Student: A phenylalanine just ahead of a glycine-rich tail marks this site on thiamine biosynthesis protein ThiS, from Planctomycetota.

The target sequence is: MLSLTINGKKREFAAGLIKATLSSLLDELGINHATIVAEVDGEIIKRQDFDETKLSSGQRIELVRFVGGG

The starting antibody Fv is: VH: EVQLVQSGAEVKKPGESLKISCKGSGYSFTNYFIAWVRQMPGKGLEWMGMIFLGDSDTRYSPSFQGQVTISADKSITTAYLQWSSLKASDTAMYYCARSDFGTEEPFAYWGQGTLVTVSS VL: DIVMTQTPLSSPVTLGQPASISCRSSQSLVFLDDENELSWLQQRPGQPPRLLIYKASNRASGVPDRFSGSGAGTDFTLKISRVEAEDVGVYYCMQHNGGPITFGGGTKVEIK

The predicted pose of the binder on its target:
Amino acid sequence: MLSLTINGKKREFAAGLIKATLSSLLDELGINHATIVAEVDGEIIKRQDFDETKLSSGQRIELVRFVGGG
Amino acid sequence: EVQLVQSGAEVKKPGESLKISCKGSGYSFTNYFIAWVRQMPGKGLEWMGMIFLGDSDTRYSPSFQGQVTISADKSITTAYLQWSSLKASDTAMYYCARSDFGTEEPFAYWGQGTLVTVSS
Amino acid sequence: DIVMTQTPLSSPVTLGQPASISCRSSQSLVFLDDENELSWLQQRPGQPPRLLIYKASNRASGVPDRFSGSGAGTDFTLKISRVEAEDVGVYYCMQHNGGPITFGGGTKVEIK
Repeated sequence: MLSLTINGKKREFAAGLIKATLSSLLDELGINHATIVAEVDGEIIKRQDFDETKLSSGQRIELVRFVGGG
Repeated sequence: EVQLVQSGAEVKKPGESLKISCKGSGYSFTNYFIAWVRQMPGKGLEWMGMIFLGDSDTRYSPSFQGQVTISADKSITTAYLQWSSLKASDTAMYYCARSDFGTEEPFAYWGQGTLVTVSS
Repeated sequence: DIVMTQTPLSSPVTLGQPASISCRSSQSLVFLDDENELSWLQQRPGQPPRLLIYKASNRASGVPDRFSGSGAGTDFTLKISRVEAEDVGVYYCMQHNGGPITFGGGTKVEIK
């Protein structure tokens, strides 16, 4: 069970996320990775690092839309 | 309190370059976005693009891609909007707006505007 | 691009009477937790825009409670319960959920 606070709201994810990364979280939430800026426990995570950023219970995550024509 | 102060009004001729600025209140505790918004005389608002100060990632509206350059200097908390060659159709009021990362209120702070007049 | 359609274009109102402004988006503005990435801005004559409402229904700091927002998905409303002289100006809806940020065409509120 992975317990995270995402945009100030507590969420729990089943053990199927045991290799939980920021990428897998975004995929689970249905969020296009290119459309957001992510912060984990106060640290901005660059999009290139989403796959390598491991998550653990109790972390605080902020996901903010950063959209454009890009 | 966050305040955004923009550079003064500009009167230019077509073909000239221009760089206008948007300076924050001198210190920022958080990362933030700065957006540039155009308002042509008597018209509505148009988003031109924005920059995230955390990593300088910049996104443009398709209508403005290649037409302007958005940049920032974190050391002086200033964002810029730049044209390499102005056109008469660039005559407008230009606003900057700031959205702090991690807050609920997007674009809570607006600059006073910079009037740019381009005429031959 | 998400097209924002705002009606009416002009809303002349008698002082002290209500005003209602509609904004419709071409795509859903829902992001996380059923929250809508829809804001309302006020622009008084000669002034920069000012944030009034965020996430469809939350008043920004310092905004009087006569302003209220409602709606979800693609259909949104801004209401002013009793229009005051200081409410004269142009009101814009704004989305930042997808594509380039886009605004409605604006609604001019004026005292008749």

Tutor: Every structure and binding outcome here is a computed prediction, not a measurement. H: and L: mark the antibody's heavy and light chains, unprefixed residues are the target's, and numbering is sequential along each chain. Each mutant is compared with the reference, the best design so far.

Student: Tell me plainly whether H:R59S helps or harms binding.

Tutor: It harms predicted binding. In CDR-H2, H:Arg59 hydrogen-bonds to the backbone of Ala34 and Phe66. Serine still touches Phe66 and bonds to the Val67 backbone instead, apparently a poor substitute for arginine's reach. The backbone bond between L:Gly99 and Gly68 also goes.

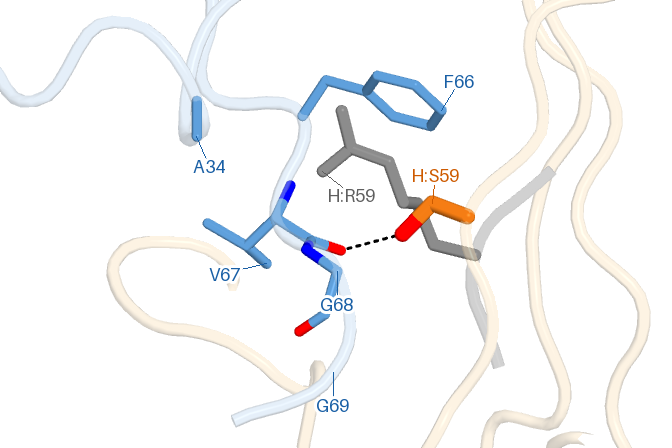
H:R59S, with the old side chain gray, the new one orange, and target residues including Ala34, Phe66 and Val67 blue. These views use one predicted model apiece and draw its polar contacts as dashes; some don't hold up in repeat predictions, and the text doesn't count them.

Student: What does L:L32I do to binding?

Tutor: It greatly weakens modelled binding. L:Leu32 in CDR-L1 rests against Ile31 and Leu63, while the mutant has no reliable placement. Both side chains are hydrophobic, so isoleucine's branching near the backbone may spoil the fit.

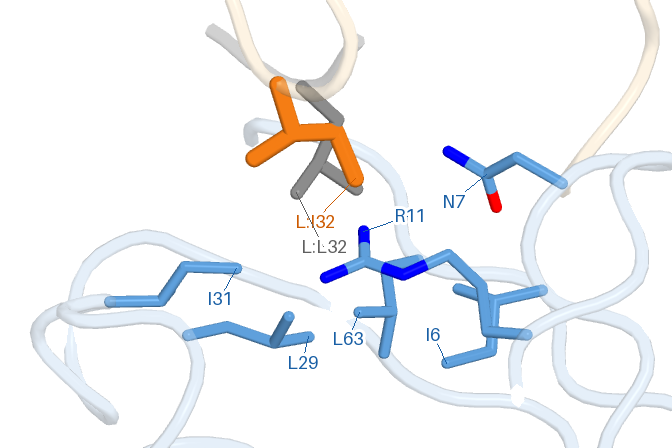
L:L32I beside the target's Leu29, Ile31 and Leu63.

Student: Summarise the consequence of L:F31E.

Tutor: Sharply reduced binding is predicted. The L:Phe31 ring in CDR-L1 lies against Ile31, Ile36 and Arg65. With glutamate, no dependable complex emerges. An acid might suit Arg65, but probably cannot replace a ring against the isoleucines.

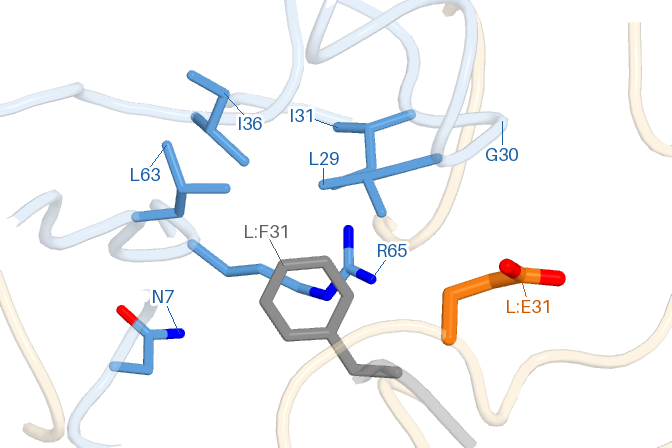
L:F31E with the target's Ile31, Ile36 and Arg65.

Student: Does L:N97Y hurt binding?

Tutor: No, predicted binding is essentially unchanged, and the reference stays. Tyrosine keeps this CDR-L3 position's backbone hydrogen bond to Arg65 but trades the side-chain bond for packing. Other contacts come and go, and the changes seem to cancel.

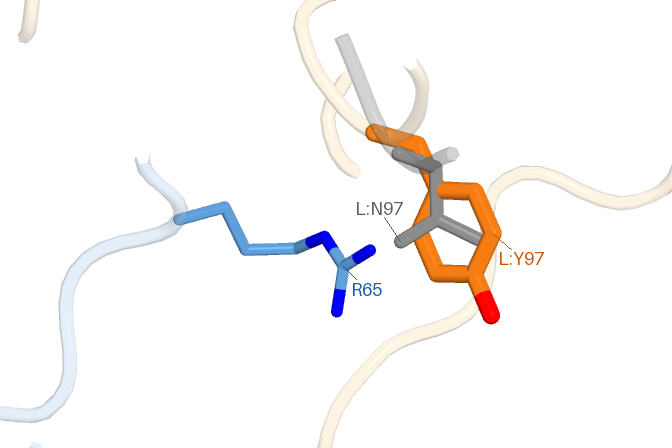
L:N97Y next to the target's Arg65.

Student: Does L:G99A help or harm?

Tutor: It harms computed binding severely. L:Gly99 in CDR-L3 bonds backbone to backbone with Gly68, and the mutant cannot be placed with confidence. Lying so close to the tail may require glycine's small size or flexibility.

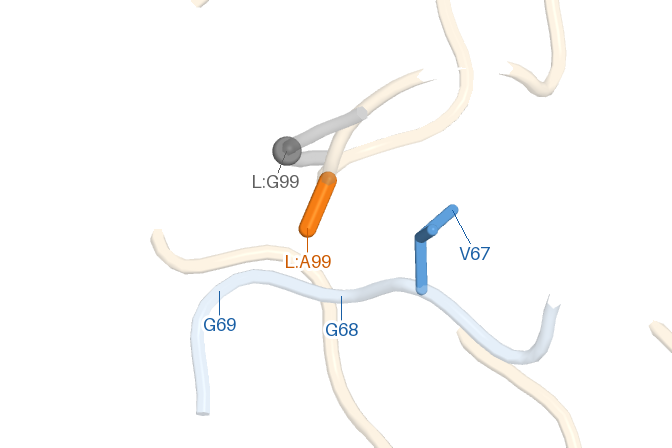
L:G99A laid onto the reference's pose, near the target's Val67, Gly68 and Gly69.

Student: What does L:I101L do?

Tutor: Nothing notable; modelled binding holds steady, and the edit is not kept. Either side chain only grazes Val67 from CDR-L3, which may explain the tolerance. H:Arg59 gains contact with Gly68, while L:Gly99 loses its bond there.

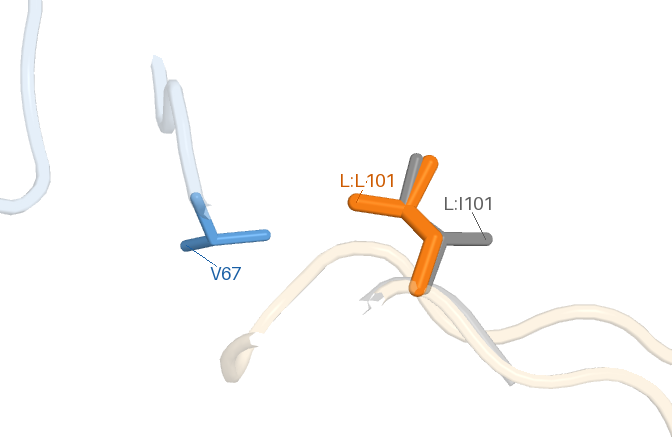
L:I101L beside the target's Val67.

Student: Sum up the effect of H:F101I.

Tutor: Much reduced predicted binding. From CDR-H3, H:Phe101 spreads across Val37, Glu39, Ile44, Glu62 and Val64, mostly strand residues. The mutant has no trustworthy pose. Isoleucine is hydrophobic too, but probably cannot cover that surface as a broad ring does.

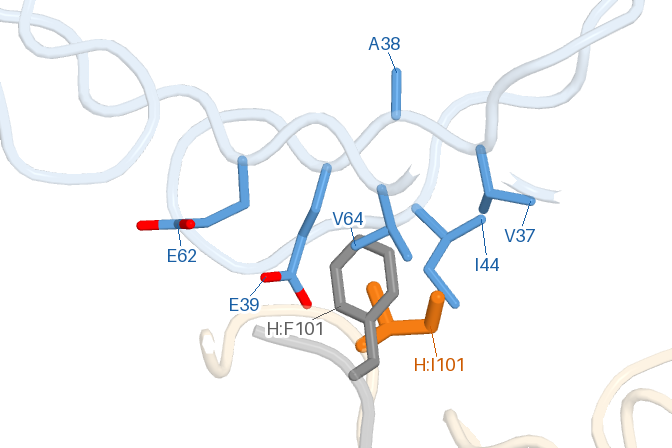
H:F101I among the target's Val37, Glu39, Ile44, Glu62 and Val64.

Student: Does H:G54Y hurt binding?

Tutor: No, it is predicted to help, and this mutant becomes the reference. Glycine at this CDR-H2 position makes no lasting target contact, whereas tyrosine reaches Ile44. It plausibly extends the hydrophobic cover that H:Phe52 and H:Phe101 already give that residue.

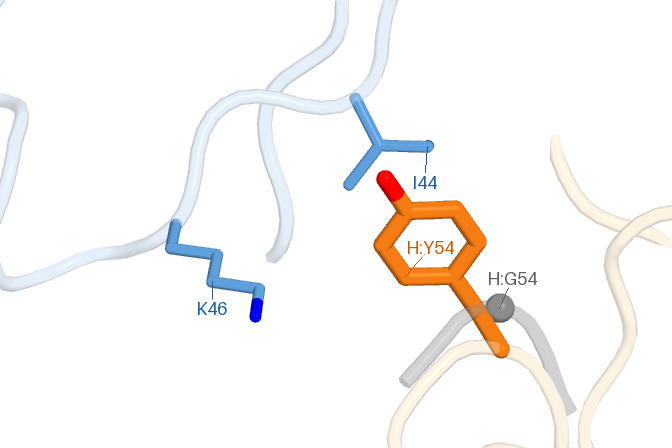
H:G54Y with the target's Ile44 and Lys46.

Student: Tell me whether H:F52R helps or harms.

Tutor: It harms modelled binding badly. H:Phe52 in CDR-H2 nestles against Val37, Ile44 and Phe66. Arginine merely brushes Val37 and Ile44, and H:Arg59 loses its bond to Ala34. A flexible, charged side chain seems ill suited to this nonpolar patch.

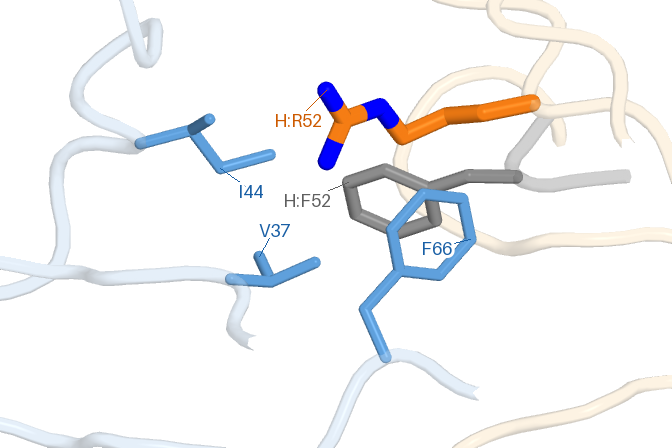
H:F52R facing the target's Val37, Ile44 and Phe66.

Student: What happens to binding with L:E35Q?

Tutor: It is expected to hold steady, so the reference stands. This CDR-L1 glutamate has no consistent partner on the target, and glutamine only skims Asn7. The charge seems to matter little here.

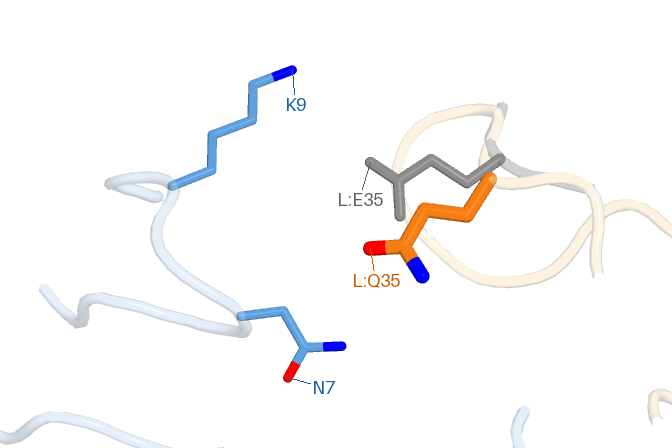
L:E35Q near the target's Asn7 and Lys9.

Student: Summarise the consequence of L:G99H.

Tutor: Reduced binding, by prediction. Histidine leans on Val67 and Gly68, but the backbone bond to Gly68 disappears, as do H:Tyr60's bond to Gly69 and H:Trp47's contact with Gly68. Taken with alanine, this suggests a side chain here disturbs the tail's seating, though the contacts don't explain why the smaller one costs more.

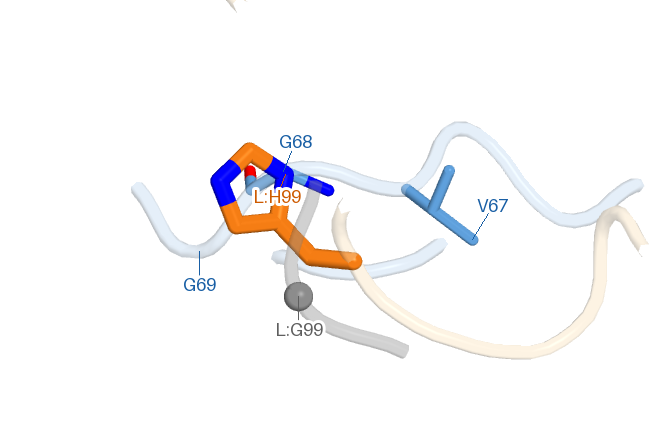
L:G99H alongside the target's Val67, Gly68 and Gly69.

Student: Does H:R59I hurt?

Tutor: Yes, it hurts predicted binding. Isoleucine touches Phe66, Val67 and Gly68, but cannot make arginine's hydrogen bonds, and some CDR-L1 contacts slip. Serine loses the same bonds to Ala34 and Phe66, so they appear worth having despite the like charge of nearby Arg47.

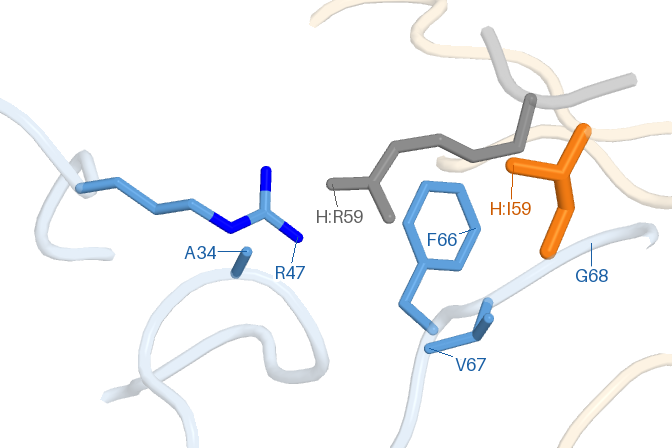
H:R59I with the target's Ala34, Arg47, Phe66 and Val67.

Student: Plainly, does H:F33W help or harm?

Tutor: It does great harm to computed binding. H:Phe33 in CDR-H1 fits against Val37, Val64 and Phe66, and tryptophan yields no convincing arrangement. The space may be too tight for the larger ring system.

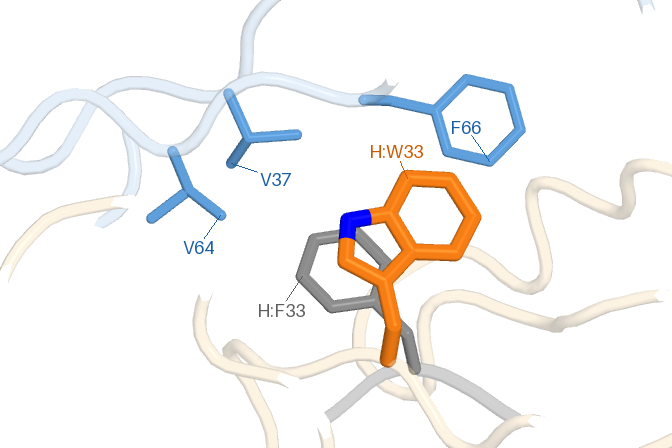
H:F33W amid the target's Val37, Val64 and Phe66.

Student: What does L:E37L do to binding?

Tutor: It strengthens predicted binding, making this mutant the reference. Glutamate at this CDR-L1 position has no stable target contact, while leucine settles against Arg65, presumably along its nonpolar stem. Nearby, L:Leu32 gains contact with Asn7 and a backbone hydrogen bond to Arg11, and Lys9 trades contact with L:Asp33 for a salt bridge to L:Asp34. The benefit may thus be spread across the loop.

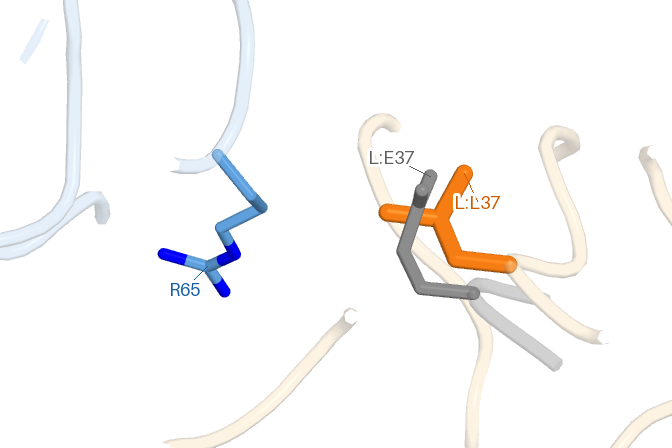
L:E37L beside the target's Arg65.

Student: Sum up the effect of L:D34T.

Tutor: Essentially unaltered binding is expected, so aspartate stays. Threonine replaces the CDR-L1 salt bridge to Lys9 with a hydrogen bond, suggesting that a neutral polar partner serves about as well.

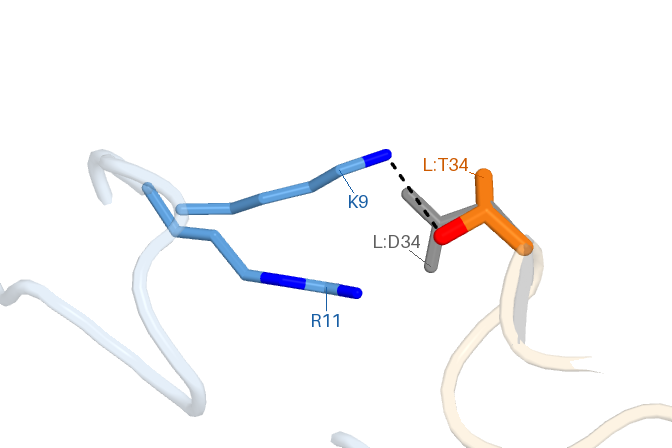
L:D34T near the target's Lys9 and Arg11.

Student: Which design ranks best overall?

Tutor: The one carrying H:G54Y/L:E37L. Its predicted binding is far better than the start's, with moderate confidence in the modelled interface.

Its sequence is: VH: EVQLVQSGAEVKKPGESLKISCKGSGYSFTNYFIAWVRQMPGKGLEWMGMIFLYDSDTRYSPSFQGQVTISADKSITTAYLQWSSLKASDTAMYYCARSDFGTEEPFAYWGQGTLVTVSS VL: DIVMTQTPLSSPVTLGQPASISCRSSQSLVFLDDENLLSWLQQRPGQPPRLLIYKASNRASGVPDRFSGSGAGTDFTLKISRVEAEDVGVYYCMQHNGGPITFGGGTKVEIK

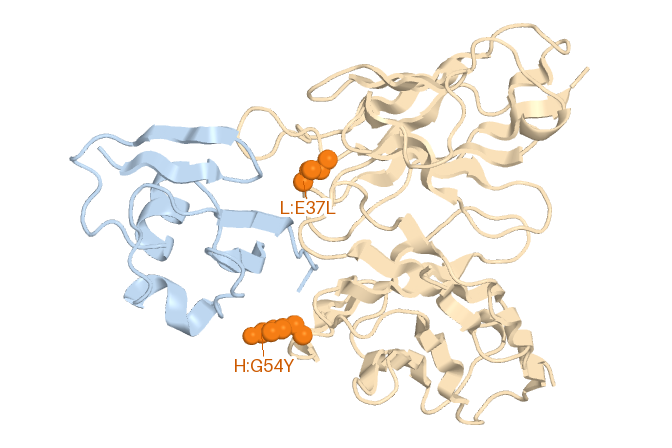
The whole final complex, with ThiS pale blue, the antibody pale orange, and the H:G54Y/L:E37L side chains as orange spheres.

Student: So what does this target want from a binder?

Tutor: The predictions favor closely fitted rings over Val37, Ile44, Val64 and Phe66: H:Phe33, H:Phe52 and H:Phe101, extended by H:Tyr54. On the light chain, they favor hydrophobic L:Phe31 and L:Leu32 around Leu63, and L:Leu37 against Arg65. Near the tail, they prefer H:Arg59 for bonding to the target's backbone, and glycine at L:99, even though its bond to Gly68 is absent from the final model.

There is latitude at L:34, L:35, L:97 and L:101. The predictions argue against charges at H:52 or L:31, a larger ring at H:33, isoleucine at L:32 or H:101, shorter side chains at H:59, and adding a side chain at L:99.